User: The target is a DUF2262 domain-containing protein from unclassified Lachnospiraceae: MDIISESQYIFEKQAFKKLLIDARMHEIVYAETFSLIFYNKYPENDWMPKKMHLIIDAPFWVGDKSNWEKLIQEEGIIEMKDNMIAYELANIRYHNLIGVQKIDFLEKYLCIFLEGEKVLSIAYDNESDYAWILEDDKDLQERVIVGCDGIRIFSRNIPVDAI

The starting design is a 66-residue minibinder: DLDRVLEAAKEAIRAAEARFSDGRERWDYFRQPMDALSREDRDDEDAQLLFEALFEKVADQWGVSL

Structure prediction before any mutation:
Amino acid sequence: MDIISESQYIFEKQAFKKLLIDARMHEIVYAETFSLIFYNKYPENDWMPKKMHLIIDAPFWVGDKSNWEKLIQEEGIIEMKDNMIAYELANIRYHNLIGVQKIDFLEKYLCIFLEGEKVLSIAYDNESDYAWILEDDKDLQERVIVGCDGIRIFSRNIPVDAI
Amino acid sequence: DLDRVLEAAKEAIRAAEARFSDGRERWDYFRQPMDALSREDRDDEDAQLLFEALFEKVADQWGVSL
Repeated sequence: MDIISESQYIFEKQAFKKLLIDARMHEIVYAETFSLIFYNKYPENDWMPKKMHLIIDAPFWVGDKSNWEKLIQEEGIIEMKDNMIAYELANIRYHNLIGVQKIDFLEKYLCIFLEGEKVLSIAYDNESDYAWILEDDKDLQERVIVGCDGIRIFSRNIPVDAI
Repeated sequence: DLDRVLEAAKEAIRAAEARFSDGRERWDYFRQPMDALSREDRDDEDAQLLFEALFEKVADQWGVSL
């Protein structure tokens, strides 16, 4: 697994934010793991996809920002059982609280803040090859960002003028 | 913030590509506003890291050796 430079890491975080800010989490897929499908109705340019998949293979927590703020102060990795994640995601979707408002890359988590003070918190602490993958539905070589063990992100060939 | 740096880079790229077809000429034109902006943000460590990444990517895009 490739380690990217600190300068490239800063760029990749901005790219991730540009891909998801103001997108809407319309679909939730649960099979062996959770996948969240985000739609951007009005992409800024031709490179920006209308549809992105966030594939999650790491400890995952969903809930209210106020509770999240308390939990991240505790030692250990915050997570939920799959049935509780499904419940919280269904509730978010049902109330249409699906717009992405903010994204934070913390030391231990990728955090996606949605409408209604809702937070998705994905740990980097994972025993598999990756914690999460952000990709579109097409050929994956051009628009893939991968979160790995630790706080690393890498992608292929994101052009500066696209973001 | 970092959004400001990114937007400035996008504008500088578009301006250079509109004026020149040669990679070195594009680069020289692009660097003028970007170097000025980098000096304004010289004490911002994250901004400096972003400038470094942007310069590498843009140079590669236009076939310029750094």

Where do they meet?

Advisor: The binder's first and third helices lie against a helical stretch of the target, including S7, I10, F11 and Q14, and loop residues V160, D161 and I163. All structures here, and all verdicts on binding, are computed rather than measured.

User: Suppose the binder carries L49->Q/E52->G/L54->M. What happens to binding?

Advisor: It is predicted to weaken. In the starting design, L49 rests against the target's E6, S7 and I10, E52 against its S7, and L54 against its F11 and V160. The mutant has no reliable placement. Lost hydrophobic contact or a helix loosened by glycine could be responsible.

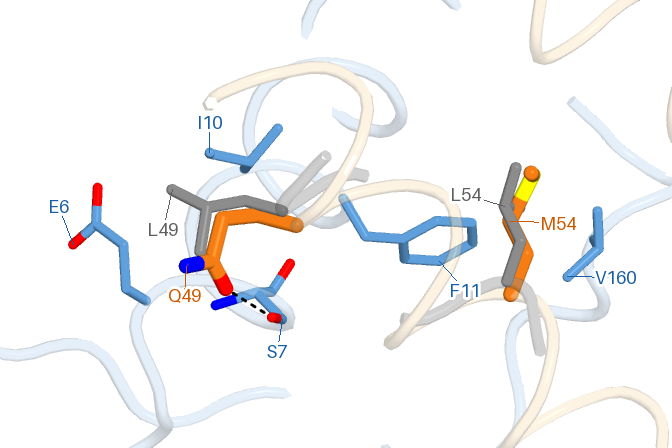
Binder mutations L49->Q/L54->M beside target E6, S7, I10, F11 and V160, with old side chains gray, new ones orange and target residues blue. Each close-up shows one of several predicted models, with close polar atoms joined by dashes; the text counts only contacts that most of the models share.

User: Is L49->F bad news for binding?

Advisor: Yes, predicted binding suffers, and the docking becomes uncertain. Phenylalanine is still hydrophobic, so the spot beside the target's I10 probably needs leucine's size and shape too.

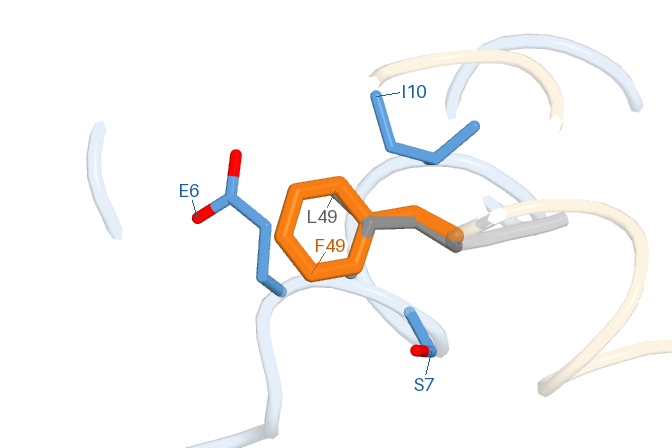
L49->F near target E6, S7 and I10.

User: Tell me plainly whether D3->N/K10->R/E52->R helps or harms.

Advisor: It harms, according to the prediction. Binder D3 only grazes the target's Q14, K10 lies against its D161 and I163, and E52 meets its S7. Without a dependable structure for the mutant, the cause is unclear.

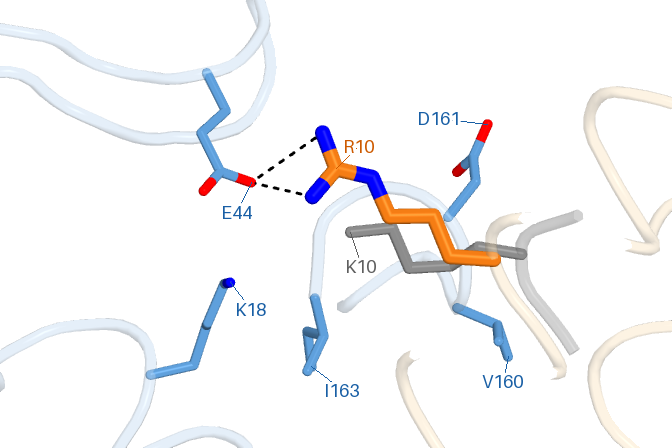
K10->R among target K18, E44, V160, D161 and I163.

User: Does R14->K tend to improve or spoil binding?

Advisor: It seems to do neither in the model. Binder R14 just brushes the target's D161, and lysine keeps the charge but finds no lasting partner. The starting design remains the current lead.

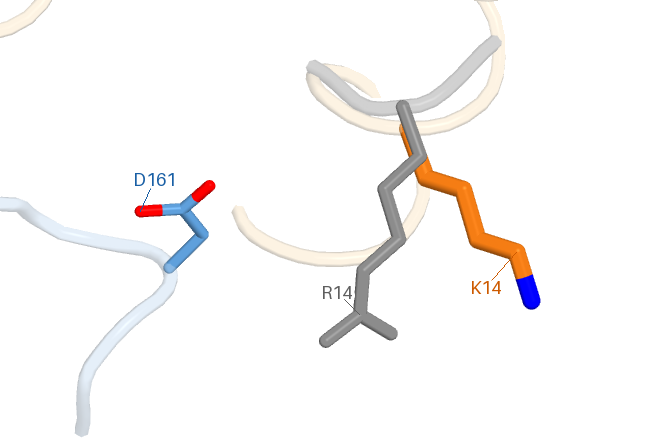
R14->K near target D161.

User: Does the L49->N/A53->S/K57->A mutant bind more tightly than the current lead?

Advisor: No, predicted binding is much weaker, with no trustworthy arrangement. L49 and A53, both beside the target's S7, turn polar, while K57 loses the long chain that covers the target's F11 and V160. Together these changes probably strip too much nonpolar surface from the third helix.

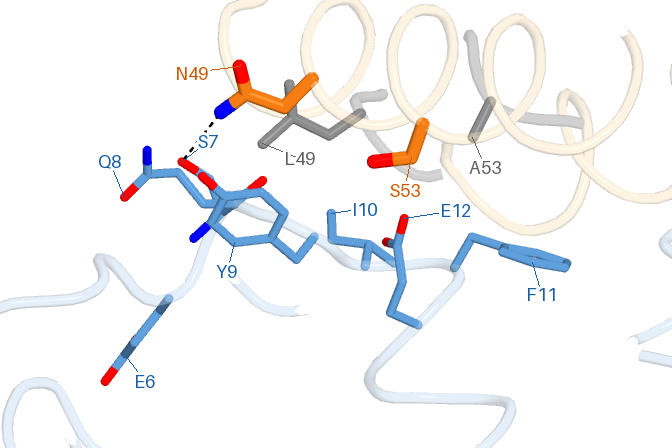
L49->N/A53->S beside target E6, S7, Q8, I10 and F11.

User: Weaker or stronger: the binder with D3->N/L49->A/E52->D?

Advisor: Much weaker, as computed, and its position is unresolved. Alanine is probably too short to replace leucine against the target's I10, and aspartate has less reach toward its S7 than glutamate. Neither effect is isolated.

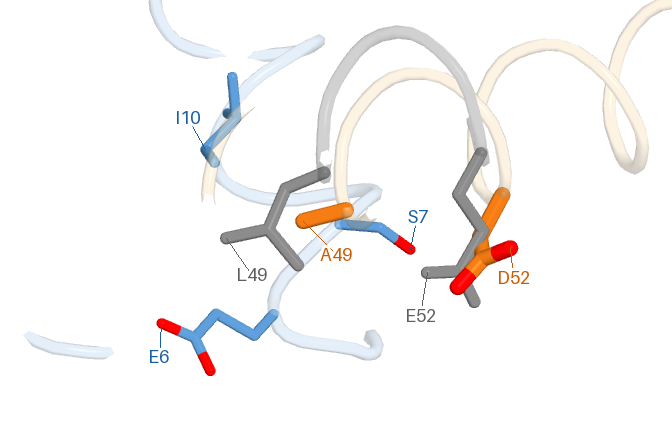
L49->A/E52->D near target E6, S7 and I10.

User: What if the binder gets K57->R?

Advisor: Binding would likely improve. Arginine keeps lysine's contact with the target's F11 and V160, and its broad charged tip adds a hydrogen bond to target Q8 and a salt bridge with target E12. Binder A53 and E56 also engage that Q8. Serving both nonpolar and polar neighbours plausibly explains the gain. This becomes the current lead.

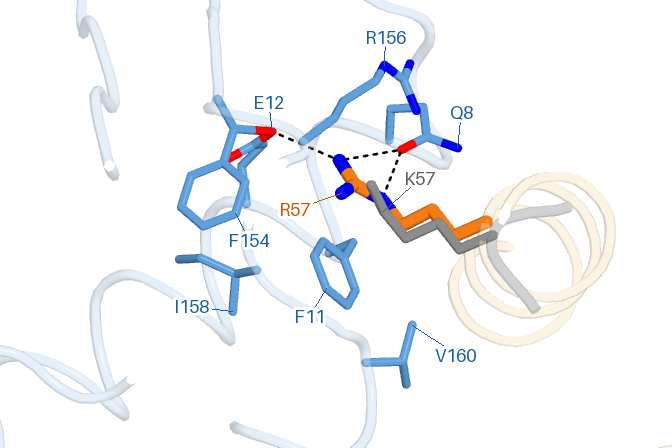
K57->R among target Q8, F11, E12, I158 and V160.

User: Does L6->M/K10->R spell trouble?

Advisor: No, predicted binding rises. In the current lead, L6 touches the target's Q14, while flexible methionine also reaches its F11 and I163. R10 repeats lysine's contacts with target D161 and I163, including a hydrogen bond to the I163 backbone. The contacts point toward methionine, though the pair is not separated. Both join R57 in the current lead.

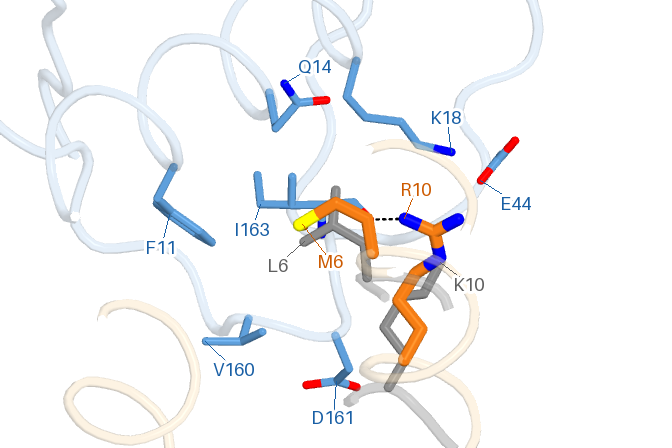
L6->M/K10->R near target F11, Q14, K18, D161 and I163.

User: Does I13->Q/A53->D help or harm?

Advisor: It harms predicted binding severely, leaving no credible docking. Binder I13 sits against the target's V160 and D161, and A53 against its S7 and Q8. A polar group beside valine and a charge in alanine's small space could each be costly.

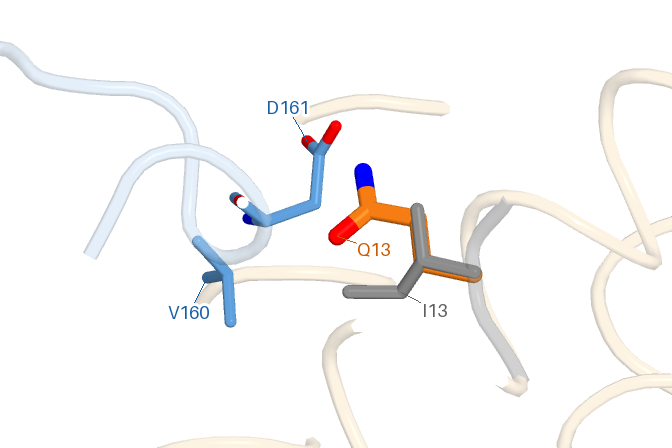
I13->Q, overlaid on the earlier design's pose, near target V160 and D161.

User: Is R10->K/R57->K likely to improve binding or spoil it?

Advisor: The prediction is that it spoils it badly. K10 trades the hydrogen bond to the target's I163 backbone for a salt bridge with its E44. K57 still reaches target Q8, F11 and V160, but the bridge to E12 goes, as do the contacts of binder A53 and E56 with Q8. That undoes what arginine brought at 57, making it the likelier cause.

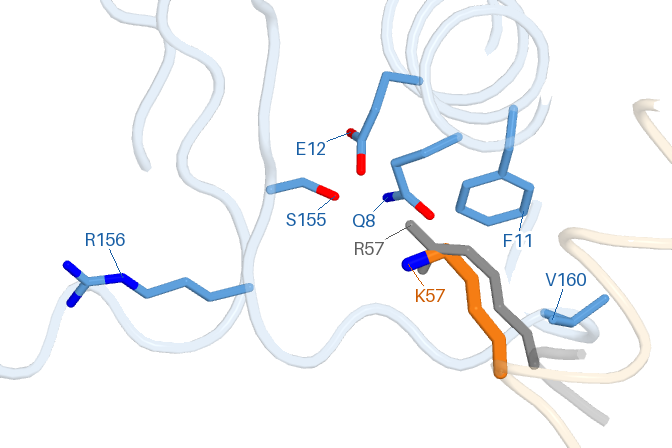
R57->K near target Q8, F11, E12 and V160.

User: Is binding tighter with R10->Y than in the current lead?

Advisor: No, it is expected to be far weaker. Tyrosine leaves the target's D161 and I163 for its W47, and binder R14 loses a hydrogen bond to the D161 backbone. This acidic end of the target apparently prefers a flexible, positive side chain to a ring.

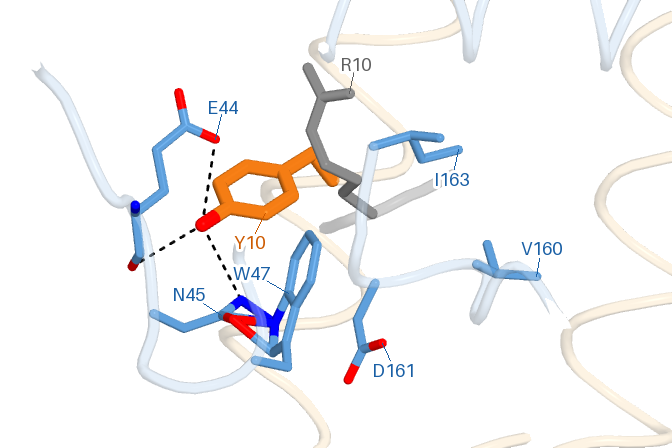
R10->Y among target W47, V160, D161 and I163.

User: Weaker or stronger with L2->A/L50->N?

Advisor: Far weaker in the prediction, with no settled placement. Binder L2 touches the target's Q14, and L50 covers its I10 and F11. Asparagine is a poor match for that hydrophobic pair, although shortening L2 may also contribute.

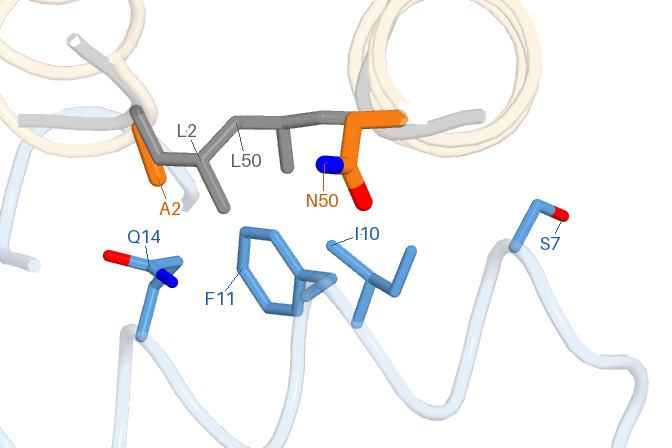
L2->A/L50->N, overlaid on the earlier design's pose, near target S7, I10, F11 and Q14.

User: Suppose R10->M/L49->T/L50->Y goes in. What then?

Advisor: Binding would probably weaken sharply, and the docking is doubtful. Methionine cannot supply arginine's charge or side-chain hydrogen bond near the target's D161 and I163. Both leucines over the target's I10 change shape too, so the blame may be shared.

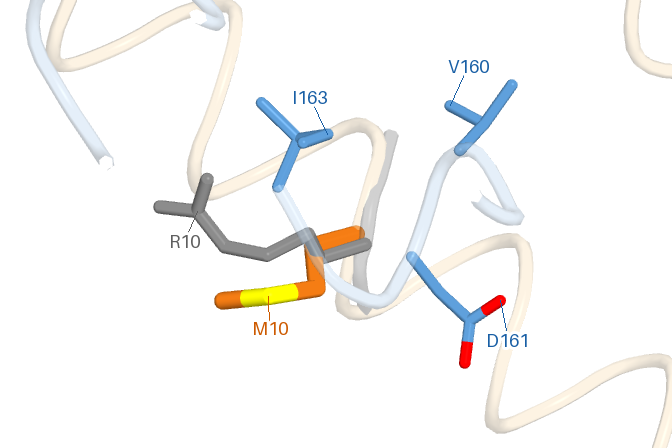
R10->M, overlaid on the earlier design's pose, near target V160, D161 and I163.

User: Is M6->L/R10->K/Q61->R bad news?

Advisor: No, good news: modelled binding rises. Binder Q61 touches the target's P159 and hydrogen-bonds to its V160 backbone, whereas R61 forms a salt bridge with its D161. Binder R57 gains a hydrogen bond to the target's I158 backbone, while binder I13, R14 and E17 come away from D161, removing a like-charge approach by E17. L6 gives up target F11, and K10 keeps arginine's contacts.

This becomes the current lead. It differs from the earlier K57->R lead only by Q61->R, which suggests that the new charge pairing is useful.

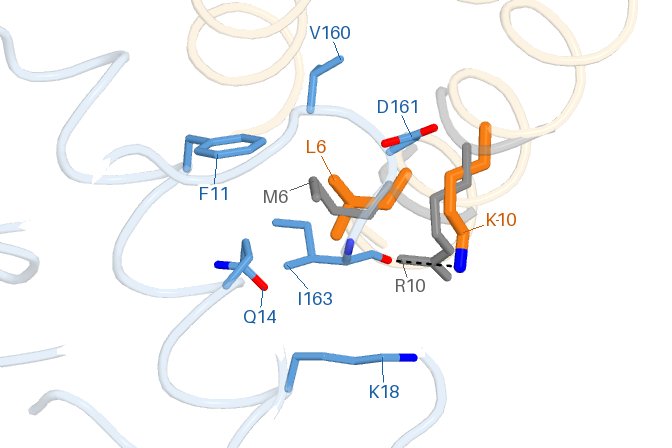
M6->L/R10->K near target F11, Q14, K18, D161 and I163.

User: Plainly, does K10->Y/L54->W/R57->V help or harm?

Advisor: It harms predicted binding greatly, and no convincing complex emerges. The new side chains cannot reproduce K10's hydrogen bond to the target's I163 or R57's to its Q8 and I158, and tryptophan adds bulk beside its F11. Any of these could matter.

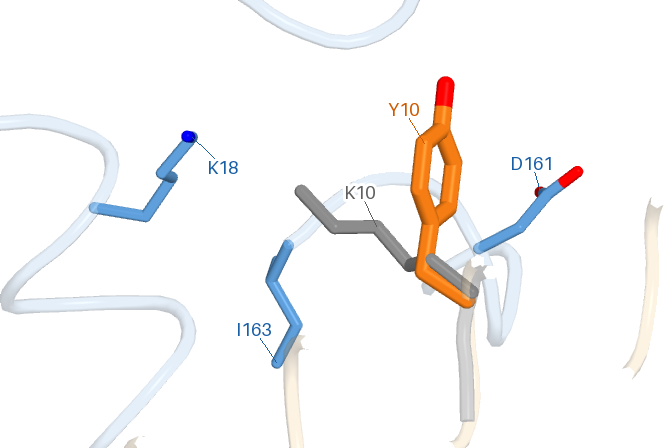
K10->Y, overlaid on the earlier design's pose, near target K18, D161 and I163.

User: Does L54->W alone improve or spoil binding?

Advisor: It is predicted to spoil it badly, again leaving the placement uncertain. Leucine fits against the target's F11, and the much larger indole ring probably crowds that space.

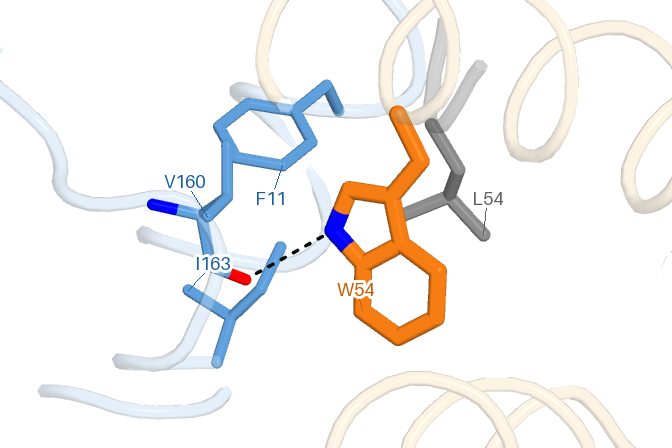
L54->W near target F11, V160 and I163.

User: Does L2->F/L6->F/L49->K bind more tightly than the current lead?

Advisor: No, computed binding is much weaker. F2 moves from the target's Q14 to its I10, F6 adds target F11, and K49 keeps leucine's neighbours while forming a salt bridge with target E6. Binder E52, A53 and L54 gain contacts too. These additions do not explain the loss, though bulky rings or a charge beside I10 may fit poorly.

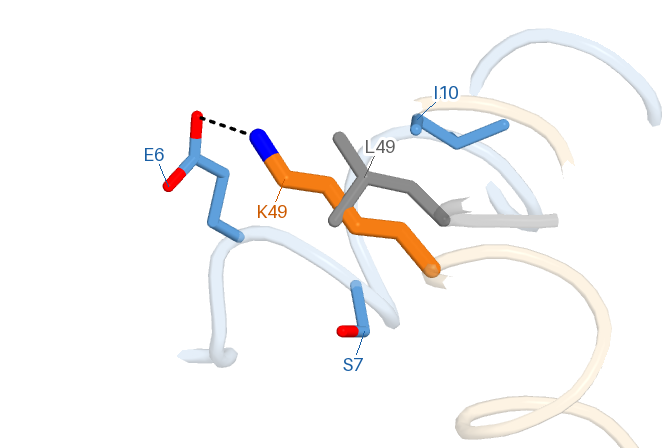
L49->K near target E6, S7 and I10.

User: Weaker or stronger: D1->S/L54->I/R57->E?

Advisor: Much weaker, by prediction. Binder position 1 has no stable contact either way, and I54 shifts from the target's F11 to its V160. E57 gives up target Q8, F11 and I158, instead touching P159 and hydrogen-bonding to the V160 backbone. Binder K10 loses target I163, and A53 loses target Q8. Reversing the charge at 57 is a plausible cause, but L54->I may contribute.

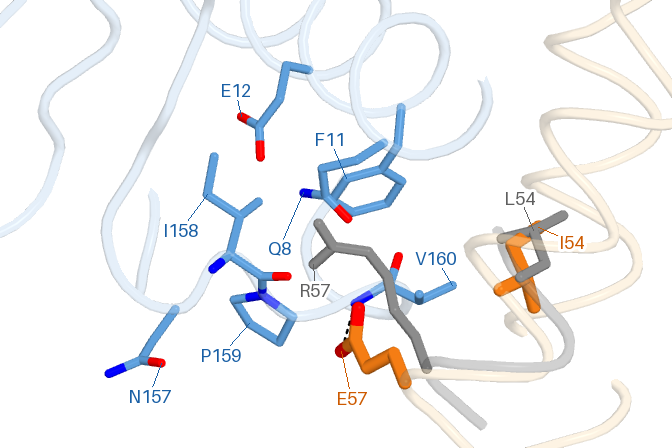
L54->I/R57->E among target Q8, F11, E12, I158, P159 and V160.

User: Which design comes out best?

Advisor: The one carrying K57->R/Q61->R, with positions 6 and 10 back at their original residues. It is predicted to bind far better than the starting design, with a confidently modelled interface.

Its sequence is: DLDRVLEAAKEAIRAAEARFSDGRERWDYFRQPMDALSREDRDDEDAQLLFEALFERVADRWGVSL

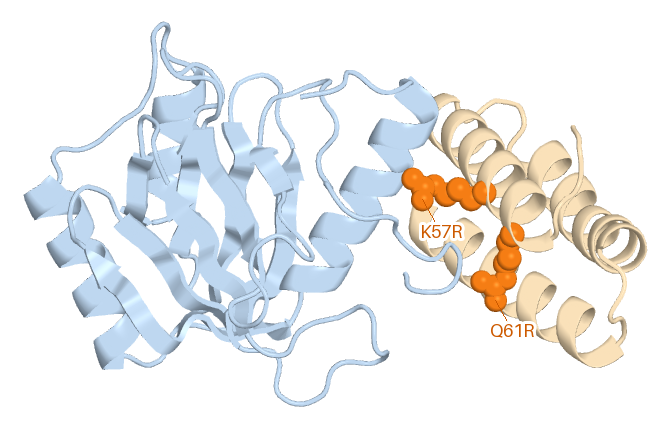
The whole final complex, with the target pale blue, the binder pale orange and side chains that differ from the start as orange spheres.

User: What does this target want from a binder?

Advisor: The predictions favor a snug, aliphatic centre. Binder L49, L50 and L54 cover the target's I10 and F11, I13 meets its V160, and small A53 sits beside its S7 and Q8. Leucine or methionine at binder position 6 suits the target's Q14 and I163.

Around that centre, they favor long, positive side chains. Arginine at 57 lies across the target's F11 and V160 while hydrogen-bonding to its Q8 and the I158 backbone. Arginine at 61 pairs with target D161, and lysine or arginine at 10 reaches the target's I163 backbone.

They argue against phenylalanine at binder position 49, tryptophan at 54 and tyrosine at 10, each unfavorable alone. The evidence against small or polar residues at 49 and 50, polar ones at 13 and 53, and short or acidic ones at 57 comes only from combined mutations, so it is less certain, but the predictions favor avoiding those too.